Side-chain preferences of a minibinder against thioredoxin domain-containing protein 17

The surface that the binder covers on thioredoxin domain-containing protein 17, from Cicadellidae, comprises a short strand, the helices that follow it and several neighbouring loops. Its centre is a patch of leucine, isoleucine, methionine and alanine, and its rim is rich in acidic residues. The binder, a 71-residue minibinder, meets it with two helices. The structures and binding effects described here, however plausible, are computed rather than measured.

Target sequence: MVVKHTVEGYEEYLKLLKELEEKKAKVYILFTGSLNNQGVSWCPDCVQAEPAIEEVVNKLPDTVVFVKVLVGNREFWKDKECPFRKDKKVHLSSLPTIVKWNNPERLEGNDFANKEIIEMAFEEDL

Starting binder sequence: NKILEEIREMMEIVRTIIKKLWKTREKIREAIDESGGENLEELKKLLNEVKEATLIAVNIFIKLLELEEKQ

Predicted structure:
């Protein structure tokens, strides 16, 4: 059963990934919009993709770490100074984005249109 | 079913194409980050062209899935 983490914000993201790198963990990261008080995301593309992402992620073995990063509210994300957009390693341009931390591969945009395409990103661990 | 096998073979080819386009997309991003501004506009244009190619490949795969399901 896959090891899951959820963190919110850029600082918590940095702390967790530093720990996971020190352990040489195999990591997939989903960057997604944060939730309001009622558990509703401001990011409609993220909401639409979430069921397929969860279905695929739940098939992963316990040798894999899956991290959900809630990037912040819509205003924070849309700011050109957003640290997730400026970060040299992830340099996000859209949500949702899945990053394969150990090899430079990501899913973005229309890659989330269908569950079988999402599975391609994880196929080495399925 | 001969047709079903051919559809599945086409899907495997397109799957490989998508994986390679994803890799190319990331390599171009790495080049942009490392460029220090040199070739920046050409690299950005190339990134957009690879994104468009990826969209087309994904849409072809989805159409092949639909065709497979009708068999």
């Amino acid at each position: 059963m896959v090891v899951k983490h959820t963190v919110e914000g850029y600082e918590e993201y940095l702390k967790l990934l530093k720990e996971l790198e020190e352990k040489k963990a195999k990591v997939y990261i989903l960057f997604t919009g944060s939730l309001n008080n009622q558990g509703v995301s401001w990011c409609p593309d993220c909401v639409q993709a979430e069921p397929a992402i969860e279905e695929v992620v739940n098939k992963l073995p316990d040798t894999v770490v899956f991290v959900k990063v809630l990037v912040g509210n819509r205003e924070f994300w849309k700011d050109k100074e957003c640290p997730f957009r400026k970060d040299k390693k992830v340099h996000l341009s859209s949500l949702p984005t899945i990053v394969k931390w150990n090899n430079p591969e990501r899913l973005e945009g229309n890659d989330f249109a269908n569950k079988e395409i999402i599975e391609m990103a994880f196929e080495e661990d399925l | 079913n001969k047709i079903l096998e051919e559809i599945r073979e086409m899907m495997e080819i397109v799957r490989t194409i998508i994986k390679k386009l994803w890799k190319t997309r990331e390599k171009i991003r790495e080049a942009i980050d490392e460029s220090g501004g040199e070739n920046l506009e050409e690299l950005k244009k190339l990134l957009n062209e690879v994104k468009e190619a990826t969209l087309i490949a994904v849409n072809i795969f989805i159409k092949l899935l639909e065709l497979e399901e009708k068999q």

Initially, the binder's first helix sets W22 into the hydrophobic patch and pairs R25 with the target's E108 and D111, while the second brings V58 and F61 against the target's I117. Each trial mutates the best design so far, called the baseline, and is compared with it.

In trial 1, D33V and V58I together likely make the binder tighter than the baseline. On the first helix, V33 exchanges a hydrogen bond to the target's H91 for packing against it; on the second, I58 keeps valine's contact with the target's I117 using a larger side chain. Added nonpolar contact may explain the gain, although neither mutation can be credited alone. Both are carried forward.

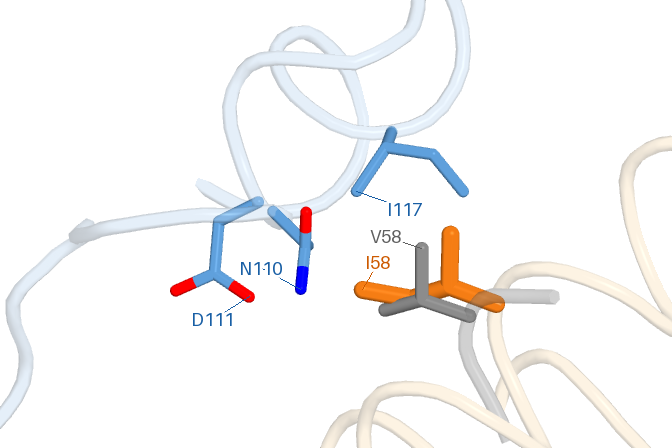
V58I is shown near the target's N110, D111 and I117, with the old side chain gray, the new one orange and target residues blue. These views use one predicted model apiece and draw its polar contacts as dashes; only those that persist from model to model count as bonds in the text.

In trial 2, M10Q is predicted to enhance affinity for the target. Neither methionine nor glutamine makes a lasting contact with the target from this first-helix position, so the interface does not explain the gain. Q10 joins the baseline.

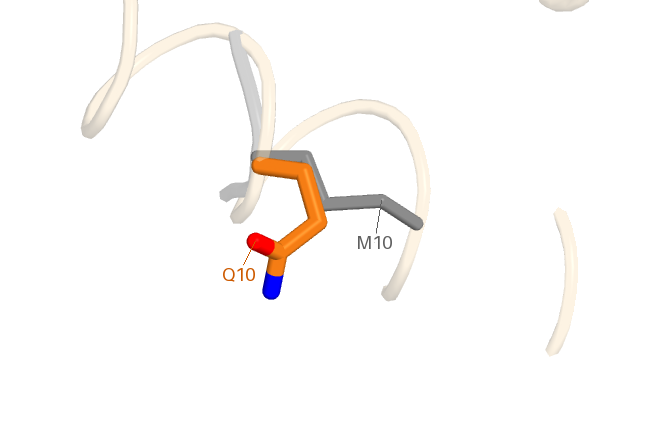
M10Q is shown with no target residue near enough to draw.

With W22L, in trial 3, the binder is expected to hold the target far less firmly. The tryptophan lies against the target's D111, I117, M120 and A121 and hydrogen-bonds to D111, whereas the leucine variant cannot be placed reliably. Leucine is smaller and has no side-chain donor, so it probably replaces neither function. W22 stays.

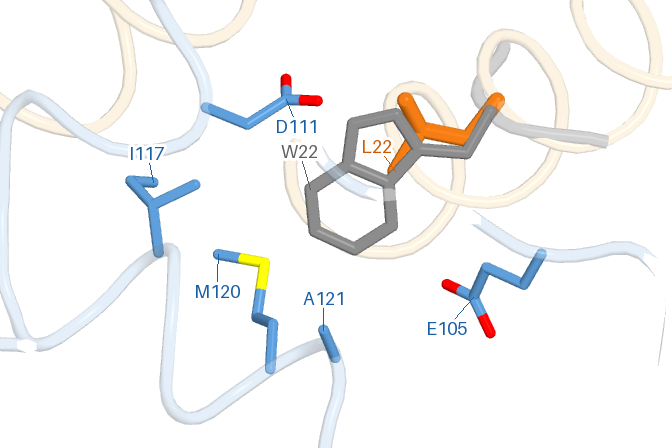
W22L is laid onto the earlier design's pose, near the target's D111, I117, M120 and A121.

In trial 4, I18T makes for a much worse binder in the prediction. I18, one turn from W22, rests on the target's M120; with threonine, no dependable binding arrangement emerges. A shorter side chain bearing a hydroxyl is presumably a poor partner for methionine. The baseline is unchanged.

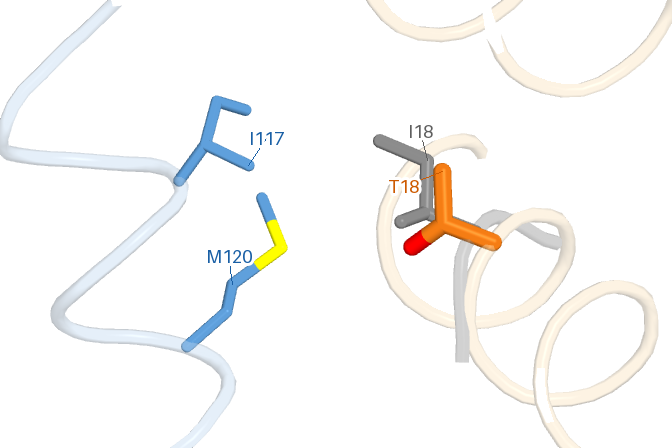
I18T is superimposed on the earlier design's pose beside the target's I117 and M120.

Once R15Q is introduced in trial 5, the binder is predicted to bind far more loosely. Glutamine still touches the target's M120 from the first helix, but the salt bridge to the target's E123 becomes a hydrogen bond. The binder's K19 also loses its salt bridge to E123, and its R29 no longer lies against the target's R106. This suggests that E123 needs a charged partner, and R15 is retained.

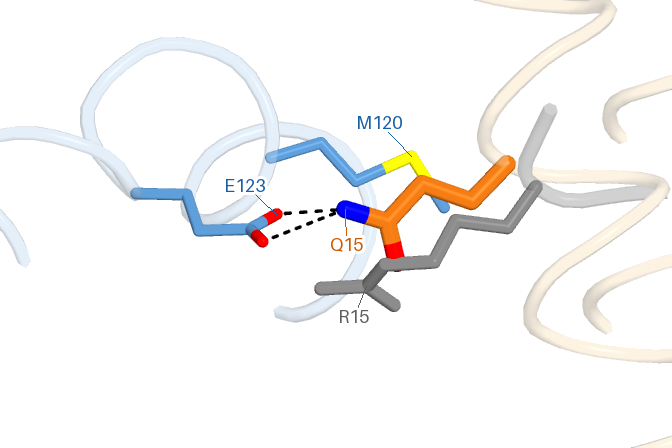
R15Q is shown with the target's M120 and E123.

In trial 6, I62H likely makes the binder much looser than the baseline. On the second helix, histidine preserves isoleucine's contact with the target's N114 and adds a hydrogen bond to it, while the binder's K23 gains contact with the target's E105. These contacts do not account for the loss, a reminder that an extra hydrogen bond need not help. The mutation is discarded.

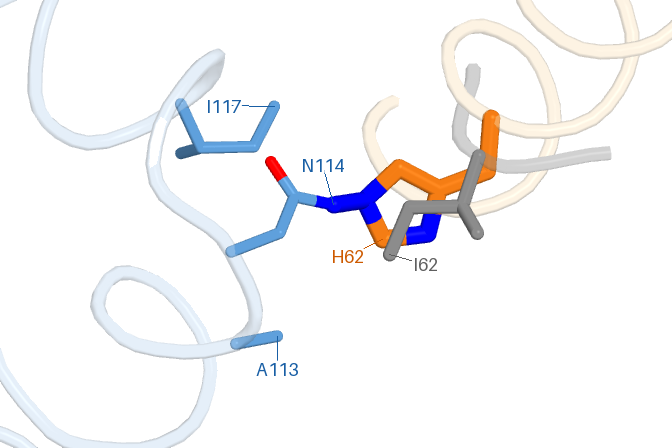
I62H appears beside the target's A113, N114 and I117.

In trial 7, R25H is predicted to reduce affinity sharply. R25 hydrogen-bonds to the backbone of the target's R106 and forms salt bridges with its E108 and D111; with histidine, the binder's placement becomes uncertain. Shorter and mostly uncharged, histidine is unlikely to span these partners. The arginine stays.

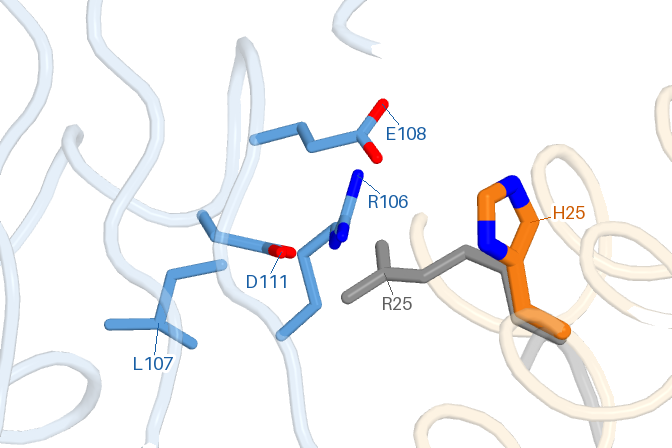
R25H is shown with the target's R106, L107, E108 and D111.

With R25A, in trial 8, the modelled binder holds the target far less firmly. Alanine keeps none of arginine's contacts, and the binder's I62 parts from the target's N114. A new salt bridge from the binder's K51 to the target's E108 apparently cannot compensate. The baseline stands.

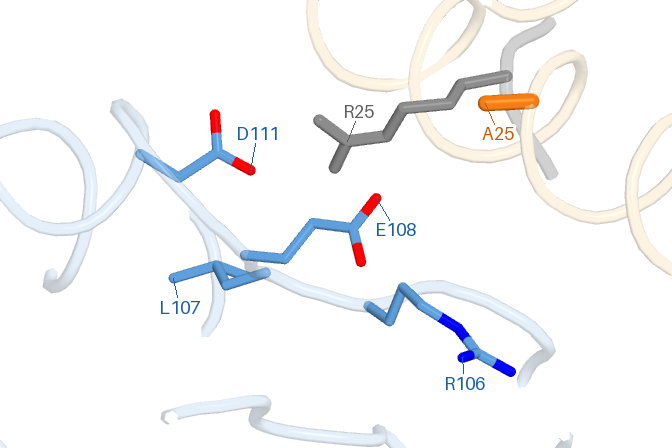
R25A appears near the target's R106, L107, E108 and D111.

In trial 9, R15E is expected to make for a far worse binder. Where arginine touches the target's M120 and pairs with its E123, the glutamate variant has no well-defined position on the target. As with glutamine, the missing positive charge is a likely cause, here perhaps compounded by repulsion from E123. The mutation is not kept.

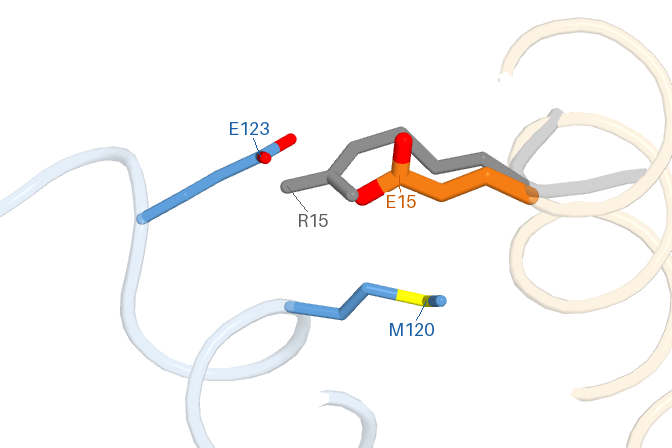
R15E is laid onto the earlier design's pose, next to the target's M120 and E123.

Once L55N is introduced in trial 10, the binder is predicted to bind more tightly. On the second helix, leucine leans on the target's N110, whereas asparagine only grazes it. Reduced contact does not itself explain a gain, though a polar side chain may suit this polar rim better. N55 enters the baseline.

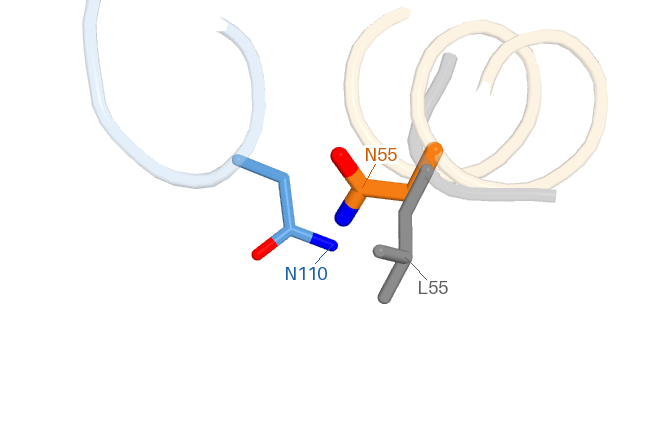
L55N is shown beside the target's N110.

In trial 11, K19F likely makes the binder looser than the baseline. On the first helix, phenylalanine lies against the target's M120 and E123 but gives up lysine's salt bridge to E123. The binder's F61 also loses its contact with M120, and its E26 comes close to the like-charged E108 of the target. The ring seems not to repay these costs, and K19 remains.

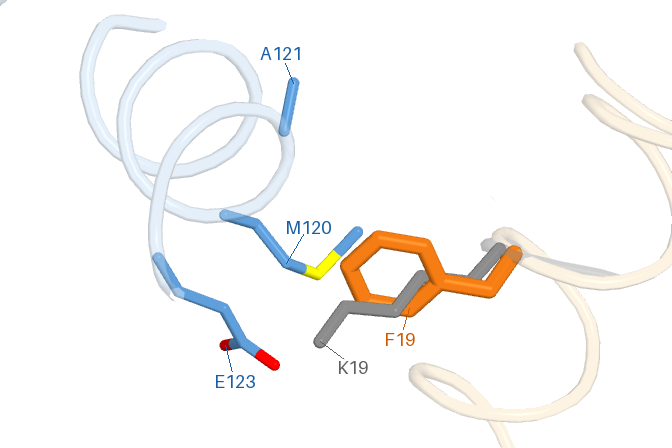
K19F is shown with the target's M120, A121 and E123.

In trial 12, W22R is predicted to reduce affinity greatly. Arginine forms a salt bridge with the target's D111 and a hydrogen bond to the backbone of its I117, but tryptophan's packing against L107, I117, M120 and A121 disappears. The binder's K19 and I62 also lose packing against the target's E123 and N114, respectively. Together with W22L, this implies that the site depends on a broad nonpolar ring, for which polar bonds are no substitute. W22 is retained.

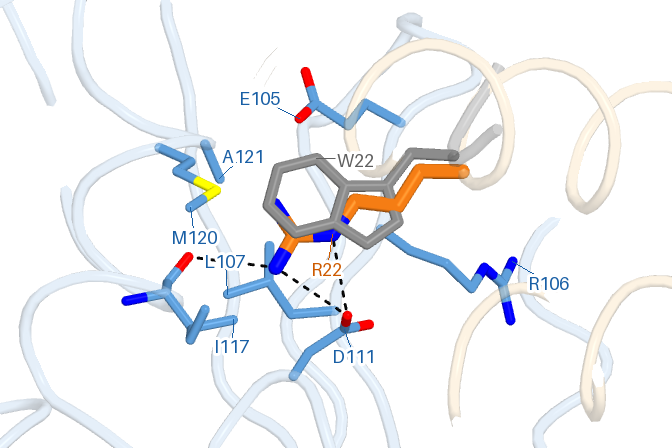
W22R appears among the target's L107, D111, I117, M120 and A121.

With R15K and E30M, in trial 13, the binder is expected to hold the target more firmly. Lysine keeps the contact with the target's M120 and the salt bridge to its E123, and now packs against E123 as the binder's K19 ceases to. Further along the first helix, position 30 only brushes the target's P104 before and after. The result fits a need for positive charge at position 15, although the two mutations cannot be separated. Both are carried forward.

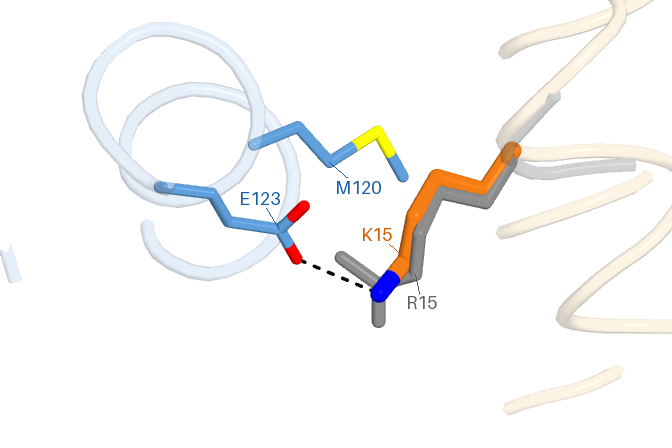
R15K is shown with the target's M120 and E123.

In trial 14, T24D and L47Y make for a binder of roughly unchanged predicted affinity. Position 24, on the first helix, has no persistent target contact with either residue. On the second helix, tyrosine hydrogen-bonds to the target's E108 where leucine had no stable contact, but such a bond may gain little over one to water. Neither mutation is kept.

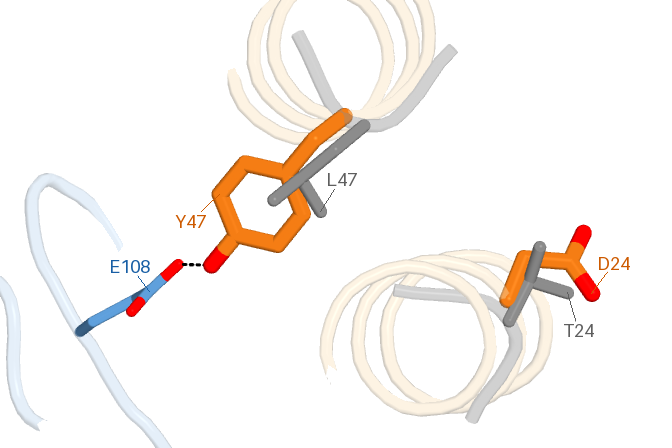
L47Y and T24D are shown with the target's E108.

Once W22L and F61V are introduced in trial 15, the binder is predicted to bind much more loosely. L22 merely skims the target's P104 to L107 and D111, losing tryptophan's hydrogen bond and close packing, while V61 keeps the target's I117 but not M120. The binder's K15 switches its salt bridge from the target's E123 to E116. Because W22L alone was already very damaging in an earlier baseline, the share due to F61V is unknown. Both are discarded.

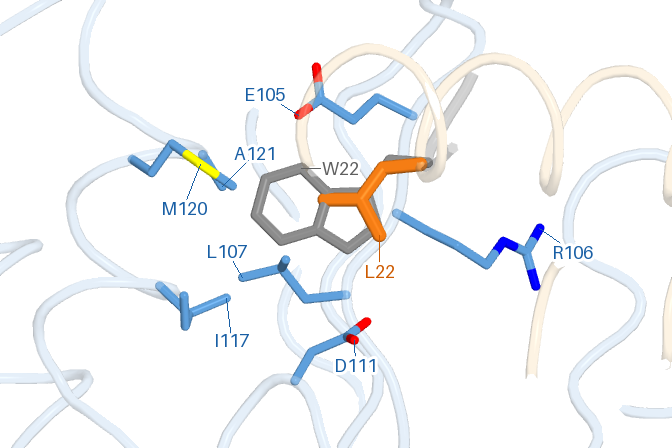
W22L is shown near the target's E105, R106, L107, D111, I117 and M120.

In trial 16, R25Q and I58N likely make the binder looser than the baseline. Glutamine loses all of arginine's contacts, while N58 stays against the target's I117 and hydrogen-bonds to D111, which isoleucine had packed against. The binder's K51 gains a salt bridge to the target's E108 and its I62 reaches I117, but its K19 and E26 lose packing against the target's M120 and E105. The loss is milder than with R25H or R25A, perhaps because N58 gives D111 another partner, though no variant isolates this. The baseline stands.

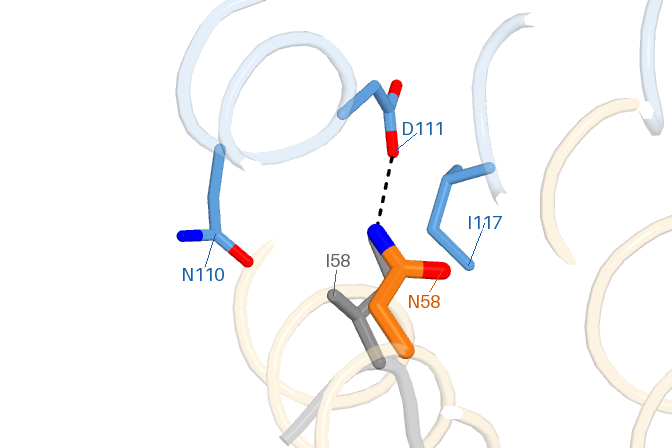
I58N appears beside the target's N110, D111 and I117.

The best design overall is that of trial 13, which carries M10Q, R15K, E30M, D33V, L55N and V58I. It is predicted to bind far better than the starting design, and its interface is modelled with confidence.

Final binder sequence: NKILEEIREQMEIVKTIIKKLWKTREKIRMAIVESGGENLEELKKLLNEVKEATNIAINIFIKLLELEEKQ

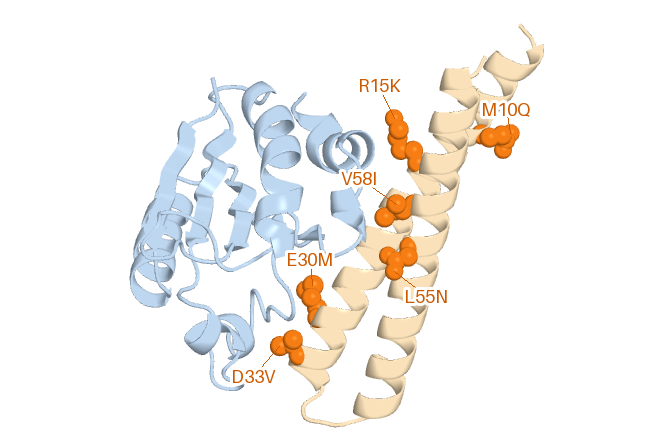
The final complex shows the target in pale blue and the binder in pale orange, with side chains that differ from the start as orange spheres.

The predictions favor a binder that covers the target's hydrophobic patch and meets its acidic rim with positive charge. On the binder, position 22 calls for tryptophan, which spans the patch and hydrogen-bonds to the target's D111, with nonpolar I18, I58 and F61 around the target's I117 and M120. Position 25 calls for arginine, reaching the target's E108, D111 and R106 backbone. Lysine or arginine at position 15 and lysine at 19 suit the target's E123. At the margin, isoleucine is preferred to histidine at 62, and asparagine to leucine at 55. The changes to avoid are replacing the ring at 22, putting a small polar residue at 18, and removing positive charge at 15, 19 or 25, even where the replacement offers a new contact.